Biochemist: The target is a PemK-like protein from Desulfitobacteriaceae: MHWFSLGDVFYFDVGFDDIPEESKKRPAIIMIQEGEDLFILVSTTSVPPNDPPKYFDQFKIPIFNWRRSGFSKPSWGLGFKLIHVTRQELMGSVKKEDILGKIHITDFDILLSEIEHIHDN

The starting antibody Fv has heavy (HC) and light (LC) chains: VH: QVQLVQSGAEVKKPGSSVKVSCKASGYTFTNHFISWVRQAPGQGLEYLGIIVPATGVTNYNEKFKGRVTITADKSTSTAYMELSSLRSEDTAVYYCARLYVTDSGGYYAMDVWGQGTMVTVSS VL: DVVMTQSPLSLPVTLGQPASISCRSSQSLVDTNGNNWLYWFQQRPGQSPRRLIYKASTRASGVPDRFSGSGSGTDFTLKISRVEAEDVGVYYCMQDYTTPLTFGQGTKLEIK

Folding the sequences together gives this model.
Amino acid sequence: MHWFSLGDVFYFDVGFDDIPEESKKRPAIIMIQEGEDLFILVSTTSVPPNDPPKYFDQFKIPIFNWRRSGFSKPSWGLGFKLIHVTRQELMGSVKKEDILGKIHITDFDILLSEIEHIHDN
Amino acid sequence: QVQLVQSGAEVKKPGSSVKVSCKASGYTFTNHFISWVRQAPGQGLEYLGIIVPATGVTNYNEKFKGRVTITADKSTSTAYMELSSLRSEDTAVYYCARLYVTDSGGYYAMDVWGQGTMVTVSS
Amino acid sequence: DVVMTQSPLSLPVTLGQPASISCRSSQSLVDTNGNNWLYWFQQRPGQSPRRLIYKASTRASGVPDRFSGSGSGTDFTLKISRVEAEDVGVYYCMQDYTTPLTFGQGTKLEIK
């Protein structure tokens, strides 16, 4: 049984739960933990910024150390969409084979800083 | 023709700062990354950091934490590296080098290098 | 940090003869797809470095086919099948598997 903590990387279903054909598992990263049981995740994409860039490409945050963090492809954090989950939800939906690794500390710090910048009131 | 052209040689006193420029041409500046590497006389190569010019996101070598700042000016297609609190050990040639970003978003390091900028730190 | 160790550090070679340079990393450079994130650079006297090989074995554009890279995991080799006068310089391996990017100490290739 995996004990979820900051920086964990795992496949997670971030689509519409009631419309499964539109949902897609993709790597997600635990960025914020509130108490023992509440987490805020950031989803990732392997779809690079467009050339020329589209509006949402400005929120794609490169994961420099994707190679060592369990990602199979170059990946970007999607800092504009925060996913709130409970430990119970993670334990119910994330299997052992979904666990990819841990994000590198320098990528974590960059992601956290950019998320705070994007969501600053 | 893809080029990275750096600013000229500098002589600095210990405790001061230096800012080296790297002007890119022959490609879309915001499509690729810029890294900075230095080489002390008769020594090997040492990574300083990377910048993503499109967003300003950086990754620094922790060895230089607090002393190195890398920036980019999209309007002039120019990257900058500033090293503060200079010491004699910082005497080196400083290079910028492009990290090529593919259509799939992969990164391949340092396909094009600037000509180098000699920075000499002496009392 | 990943430590990159080259051998030999000095390599005198007779023109027309093969040369071989070893690079060893302190950790595996293999990603989940089996790609090895190892590079070779050449620095001729008085010049900026030039990329020769990326992903352990892929020759960069414009690099002569007498240069080849091989190896995986922690052990890598650069080979020059027939050394020419223009090959004089220092050769560096480098990894970008993880930050900070790190280089080997360099191997100085000289003609006997």
């Amino acid at each position: 049984m995996h004990w979820f903590s900051l920086g964990d990387v795992f496949y997670f279903d971030v689509g519409f739960d009631d419309i499964p054909e539109e949902s897609k598992k993709r790597p997600a990263i635990i960025m914020i933990q509130e108490g023992e049981d509440l987490f805020i995740l950031v989803s990732t994409t392997s779809v690079p910024p467009n050339d020329p860039p589209k509006y949402f490409d400005q929120f794609k945050i490169p994961i420099f150390n994707w190679r060592r963090s369990g990602f199979s492809k170059p990946s970007w954090g999607l800092g504009f969409k925060l996913i709130h989950v409970t430990r119970q939800e993670l334990m119910g939906s994330v299997k052992k084979e979904d666990i990819l690794g841990k994000i590198h500390i320098t990528d974590f710090d960059i992601l956290l800083s950019e998320i705070e910048h994007i969501h600053d009131n | 023709q893809v080029q990275l052209v750096q600013s000229g040689a500098e002589v600095k006193k210990p405790g001061s700062s230096v800012k080296v420029s790297c002007k890119a041409s022959g490609y879309t500046f915001t499509n690729h990354f810029i890294s900075w590497v230095r080489q002390a006389p008769g020594q090997g190569l040492e990574y300083l950091g990377i910048i993503v010019p499109a967003t300003g996101v950086t990754n620094y070598n922790e060895k230089f934490k607090g002393r190195v700042t890398i920036t980019a000016d999209k309007s002039t297609s120019t990257a900058y590296m500033e090293l503060s609190s200079l010491r004699s050990e910082d005497t080196a040639v400083y290079y910028c080098a492009r990290l090529y970003v593919t259509d799939s978003g992969g990164y391949y390091a340092m396909d094009v290098w600037g000509q180098g900028t000699m920075v000499t730190v002496s009392s | 940090d990943v430590v990159m160790t080259q051998s030999p550090l000095s390599l005198p070679v007779t023109l027309g003869q093969p040369a071989s340079i070893s690079c060893r990393s302190s950790q595996s450079l293999v990603d989940t797809n089996g790609n090895n994130w190892l590079y070779w650079f050449q620095q001729r006297p008085g010049q900026s470095p030039r990329r020769l090989i990326y992903k352990a074995s892929t020759r960069a554009s414009g690099v002569p086919d007498r240069f080849s890279g091989s190896g995986s995991g922690t052990d890598f080799t650069l080979k020059i099948s027939r050394v020419e006068a223009e090959d004089v310089g220092v050769y560096y391996c480098m990894q970008d598997y993880t930050t900070p990017l790190t280089f080997g100490q360099g191997t100085k290739l000289e003609i006997k």

Where do they meet?

Structural biologist: HC residues surround target Phe64 and reach Asp51, while LC loops meet target Asn65, Trp66, Arg67, Arg68 and Ser72. Numbering is sequential along each chain, and residues without HC or LC are the target's. All structures and outcomes here are a model's predictions, plausible but unconfirmed by experiment.

Biochemist: What does asparagine in place of LC Thr98 do?

Structural biologist: The modelled interaction stays about the same, so the starting design remains the parent, the best so far. In CDR-L3, threonine hydrogen-bonds to Asn65 and Arg68. Asparagine makes no steady contact and the pose shifts, suggesting those bonds are dispensable.

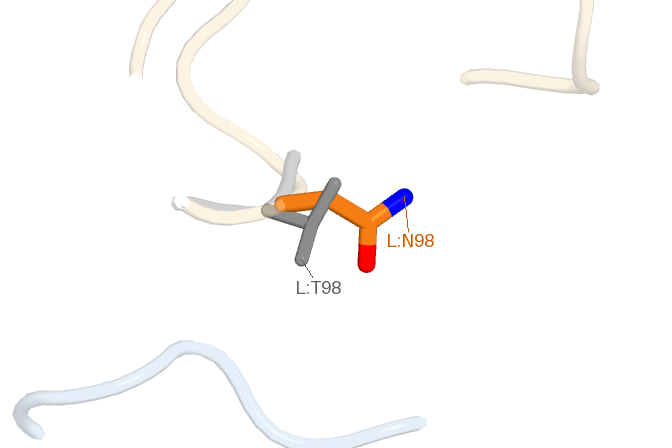
Asparagine (orange) in place of LC Thr98 (gray), with the old binder overlaid on the new pose and no target residue (otherwise blue) near enough to draw. Here and below, any dashes link polar atoms that lie close in one sampled model; only those that persist from model to model count as bonds in the text.

Biochemist: And methionine in place of HC Ser104?

Structural biologist: The modelled interaction gets weaker. This CDR-H3 serine only grazes Ser46 and Pro48. Methionine may be too bulky, but the design has no reliable pose to show why.

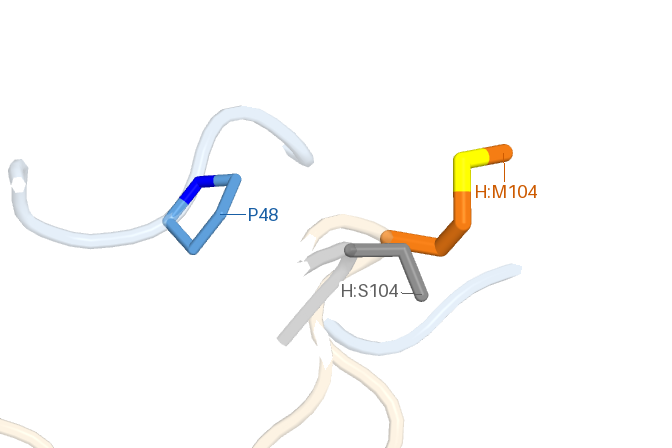
Methionine in place of HC Ser104, with target Pro48.

Biochemist: What about lysine in place of HC Asp103, with serine in place of HC Gly106?

Structural biologist: Together they strengthen the modelled interaction, and this design becomes the parent. Before and after, these positions merely brush Pro48 and Pro74, respectively. Nearby HC Tyr107, however, gains hydrogen bonds to Trp66 and the Ile63 backbone. CDR-H3 may sit better, though neither edit can be credited alone.

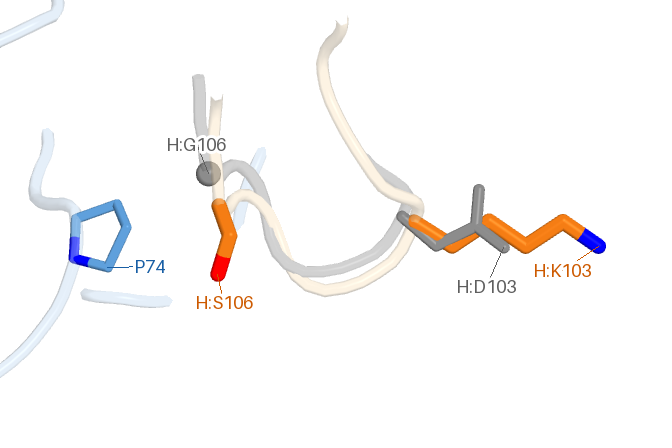
Lysine in place of HC Asp103 and serine in place of HC Gly106, with target Pro74.

Biochemist: Alanine in place of HC Val57, plus aspartate in place of LC Thr98?

Structural biologist: The modelled interaction gets much weaker, with no dependable pose. Valine in CDR-H2 rests against Phe64 and Glu114, and threonine against Arg68. Lost nonpolar packing, the added charge or both could be responsible.

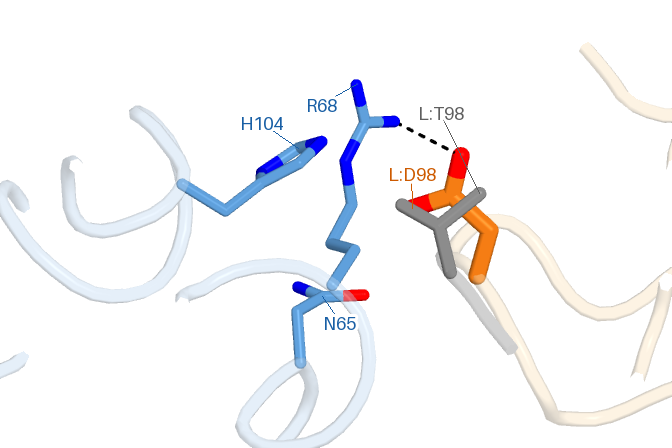
Aspartate in place of LC Thr98, with target Asn65, Arg68 and His104.

Biochemist: How does valine in place of LC Thr98 fare?

Structural biologist: The modelled interaction holds level, and the parent stays. Valine has threonine's branched shape and still lies against Arg68, but lacks the hydroxyl for hydrogen bonding. New packing of HC Phe33 against Pro62 and HC Thr55 against Gln58 may compensate.

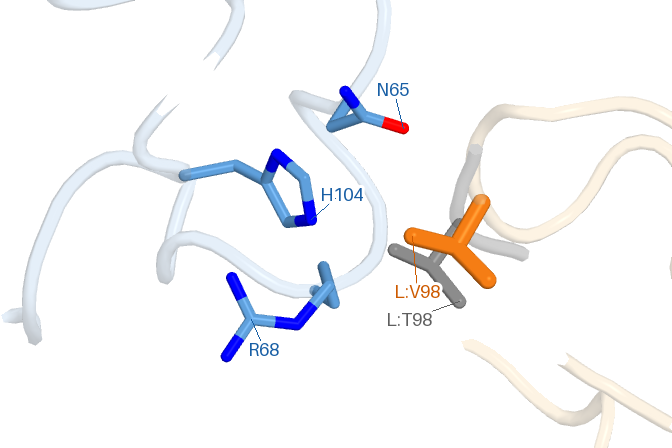
Valine in place of LC Thr98, with target Asn65, Arg68 and His104.

Biochemist: And valine in place of LC Tyr97?

Structural biologist: There is little change in the modelled interaction, so tyrosine stays. Both contact Arg67 and Arg68, suggesting the ring is optional. Arg68 trades its contacts with LC Thr98 for hydrogen bonds to the backbones of LC Ser28 and LC Val30.

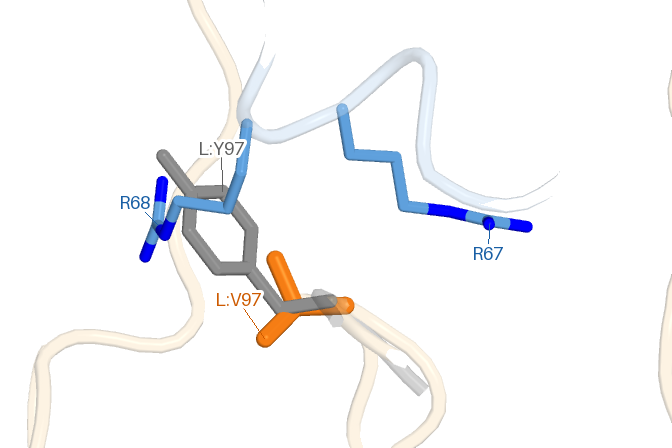
Valine in place of LC Tyr97, with target Arg67 and Arg68.

Biochemist: What happens with tyrosine in place of HC Asn31?

Structural biologist: The modelled interaction is about as strong, and the edit is dropped. Either CDR-H1 side chain touches Asp51 and hydrogen-bonds to it, so the ring adds no new partner. Elsewhere, HC Tyr107 loses its packing against Trp66.

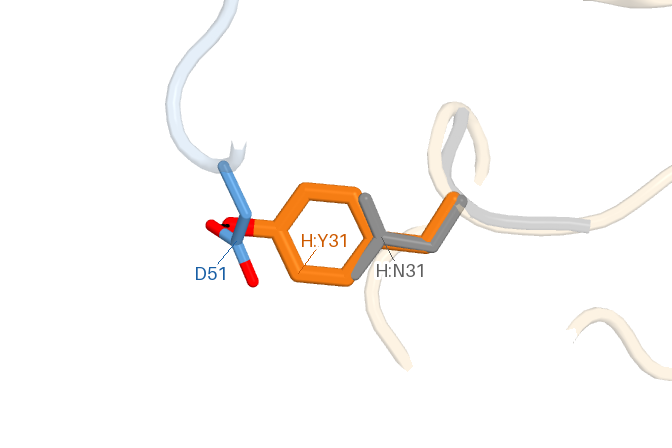
Tyrosine in place of HC Asn31, with target Asp51.

Biochemist: Tyrosine in place of HC Ile50?

Structural biologist: That greatly weakens the modelled interaction. Isoleucine in CDR-H2 offers Phe64 a compact hydrophobic surface. A long ring with a polar tip may crowd that spot, although no trustworthy pose emerges to confirm it.

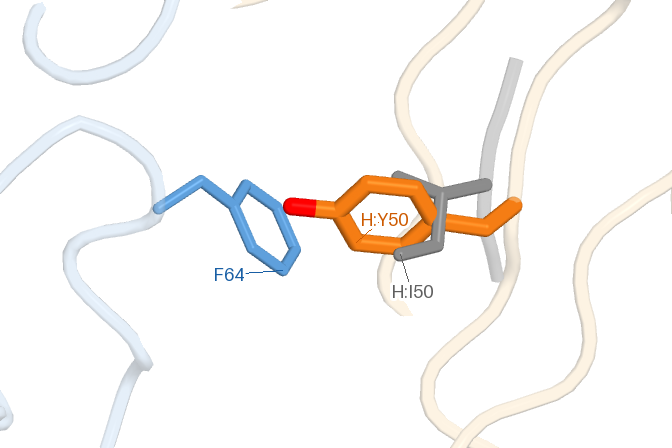
Tyrosine in place of HC Ile50, with target Phe64.

Biochemist: How about isoleucine in place of HC Asn31, with leucine in place of LC Asp96?

Structural biologist: The modelled interaction is far weaker, and the pose uncertain. These nonpolar side chains can reproduce neither asparagine's hydrogen bond to Asp51 nor aspartate's salt bridge with Arg67. Either loss could matter.

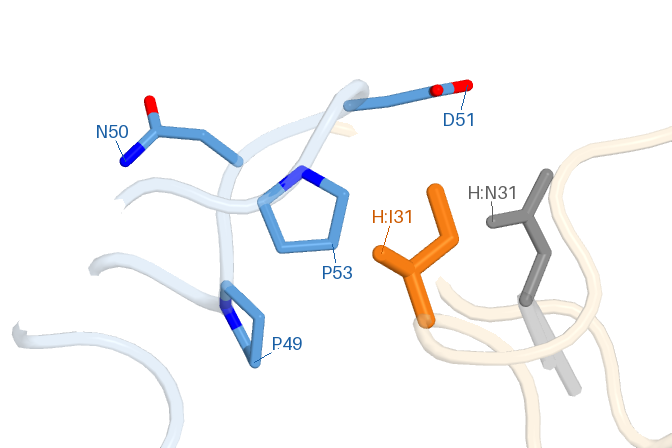
Isoleucine in place of HC Asn31, with target Pro49, Asn50, Asp51 and Pro53.

Biochemist: And aspartate in place of LC Asn33?

Structural biologist: The modelled interaction weakens sharply. This CDR-L1 asparagine hydrogen-bonds to the Ser72 backbone, whereas aspartate scarcely reaches that residue. The amide probably donates to a carbonyl, which a carboxylate cannot do despite its similar shape.

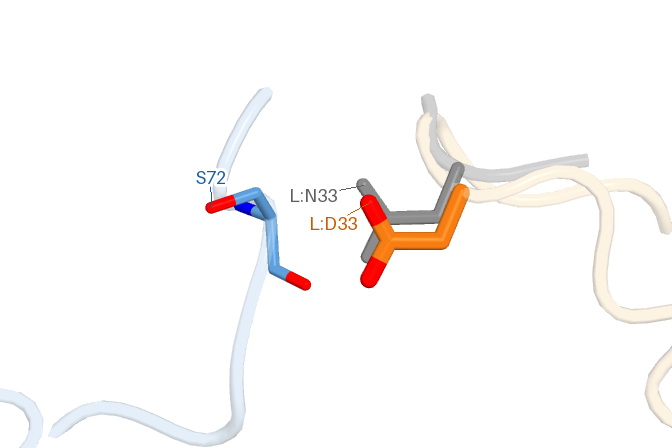
Aspartate in place of LC Asn33, with target Ser72.

Biochemist: What does tyrosine in place of LC Asp96 give?

Structural biologist: A much weaker modelled interaction, without a reliable pose. Aspartate holds Arg67 through a salt bridge and a backbone hydrogen bond. Both designs that remove this charge fare badly, which suggests the pairing is an anchor.

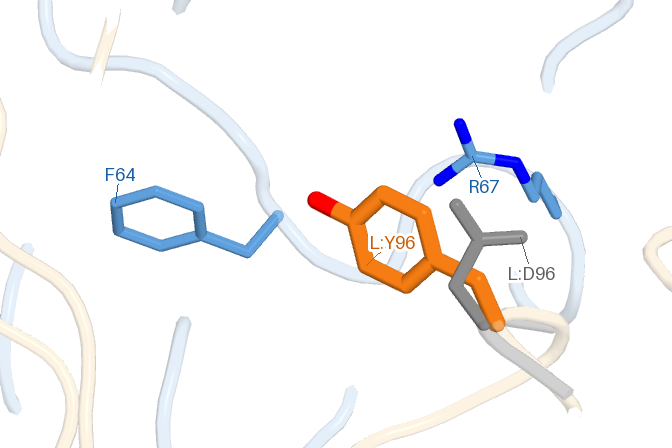
Tyrosine in place of LC Asp96, overlaid on the parent's pose, with target Phe64 and Arg67.

Biochemist: Aspartate in place of HC Asn59?

Structural biologist: The modelled interaction is essentially unchanged, and the parent stays. Aspartate keeps this CDR-H2 position against Phe64 but loses the hydrogen bond to Thr106. HC Tyr107 also loses its bond to Trp66, while HC Phe33 gains contact with Pro62, perhaps offsetting the losses.

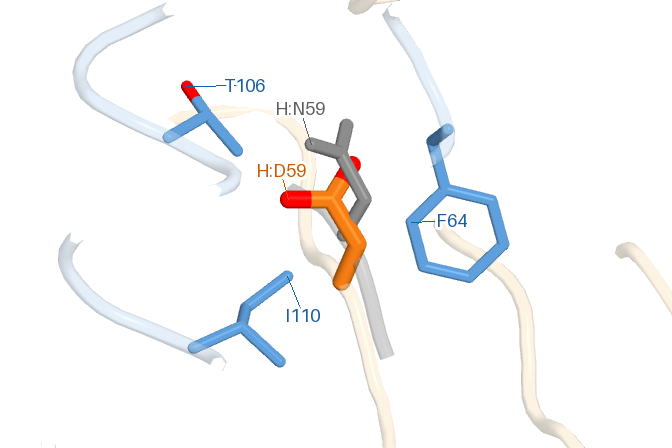
Aspartate in place of HC Asn59, with target Phe64, Thr106 and Ile110.

Biochemist: What about serine in place of HC Val52?

Structural biologist: The modelled interaction gets much stronger, making this the parent. Valine lies against Phe64, whereas serine meets Pro62. HC Thr28 now hydrogen-bonds to Asp51 and nestles against it and Pro53, although bonds from HC Asn59 to Thr106 and HC Tyr107 to Arg67 disappear. A smaller CDR-H2 side chain may let the HC settle differently, bringing more of CDR-H1 into reach.

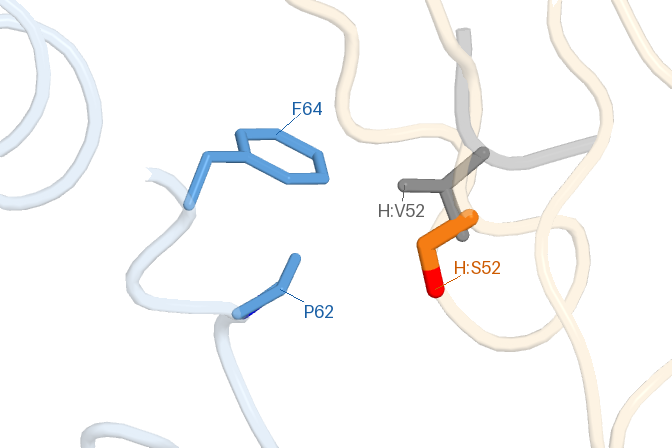
Serine in place of HC Val52, with target Pro62 and Phe64.

Biochemist: And valine in place of HC Ile50?

Structural biologist: The modelled interaction hardly changes, so isoleucine stays. Valine is one carbon smaller yet still reaches Phe64. The position seems to tolerate trimming better than tyrosine's bulk.

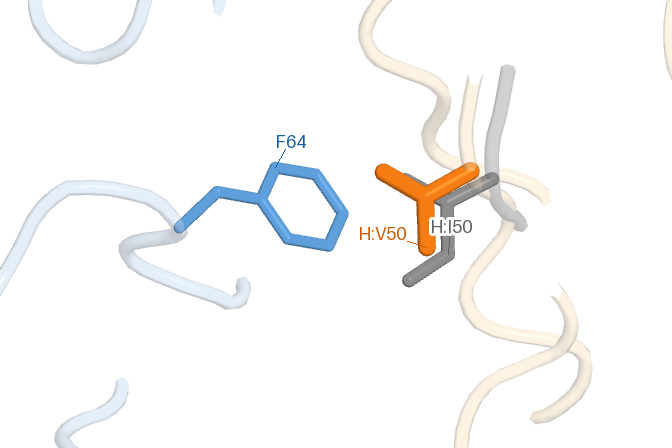
Valine in place of HC Ile50, with target Phe64.

Biochemist: Alanine in place of HC Thr55?

Structural biologist: This strengthens the modelled interaction and is carried into the parent. Threonine leans on Gln58, while alanine only skims Gln58, Lys60 and Glu114. Nearby HC Val57 gains contact with Ile61, so removing the branched side chain may help CDR-H2 fit more closely.

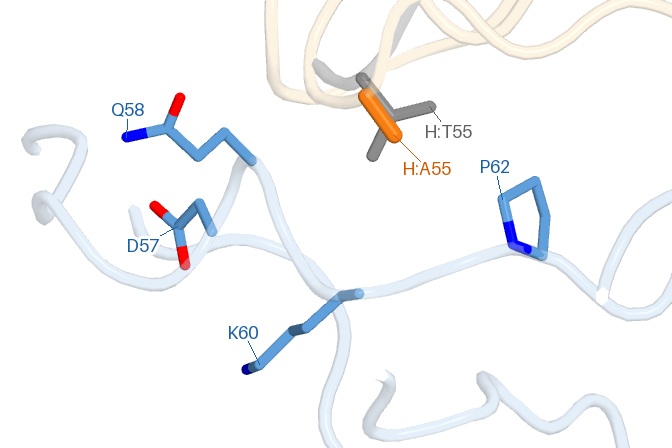
Alanine in place of HC Thr55, with target Asp57, Gln58, Lys60 and Pro62.

Biochemist: How about isoleucine in place of HC Phe33, with alanine in place of LC Asp31?

Structural biologist: The modelled interaction becomes far weaker. Phenylalanine in CDR-H1 spans Pro62 and Phe64, but isoleucine reaches only Phe64. In CDR-L1, aspartate grazes Trp66, whereas alanine contacts Arg67. HC Val57 also loses Ile61, and HC Tyr107 its bond to Ile63. The missing ring is a plausible cause, but the edits cannot be separated.

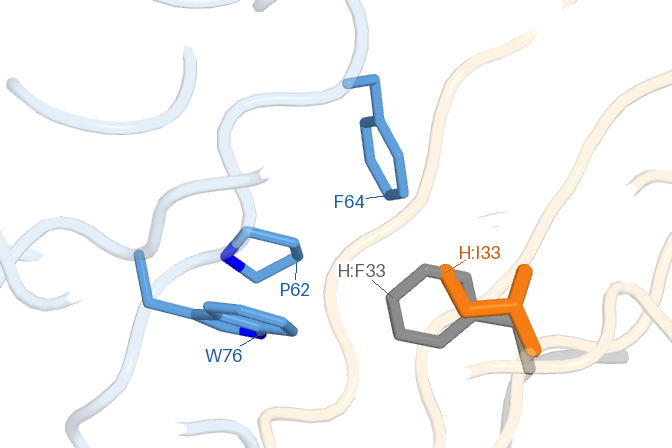
Isoleucine in place of HC Phe33, with target Pro62, Phe64 and Trp76.

Biochemist: Which design comes out best?

Structural biologist: The one carrying HC Ser52, HC Ala55, HC Lys103 and HC Ser106. Its interface is confidently predicted, and its modelled interaction is far stronger than at the start: VH: QVQLVQSGAEVKKPGSSVKVSCKASGYTFTNHFISWVRQAPGQGLEYLGIISPAAGVTNYNEKFKGRVTITADKSTSTAYMELSSLRSEDTAVYYCARLYVTKSGSYYAMDVWGQGTMVTVSS VL: DVVMTQSPLSLPVTLGQPASISCRSSQSLVDTNGNNWLYWFQQRPGQSPRRLIYKASTRASGVPDRFSGSGSGTDFTLKISRVEAEDVGVYYCMQDYTTPLTFGQGTKLEIK

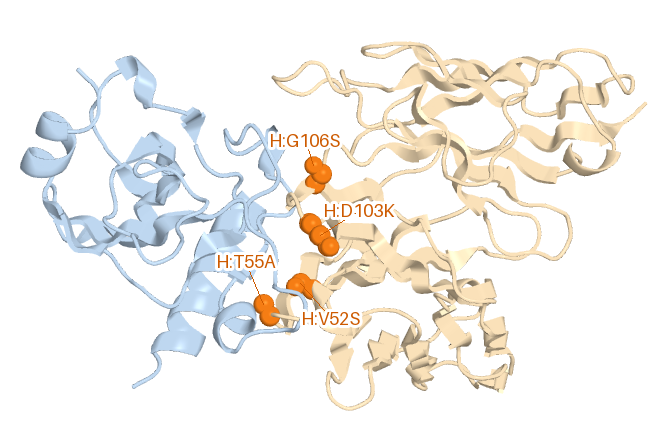
The final complex, with the target pale blue, the binder pale orange and the changed side chains as orange spheres.

Biochemist: So what does this target want from a binder?

Structural biologist: The predictions favor nonpolar cover over Pro62 and Phe64, supplied by HC Phe33, HC Val57 and isoleucine or valine at HC position 50, with small residues at HC positions 52 and 55. They also favor HC Lys103 with HC Ser106, alongside HC Tyr107 bonding to Ile63 and Trp66.

The preferred polar partners are LC Asp96 for Arg67, the LC Asn33 amide for Ser72, and hydrogen-bonding side chains at HC positions 28 and 31 for Asp51. LC positions 97 and 98 and HC position 59 look more forgiving. The predictions argue against tyrosine at HC position 50, methionine at HC position 104, an acid at LC position 33 and losing the acid at LC position 96.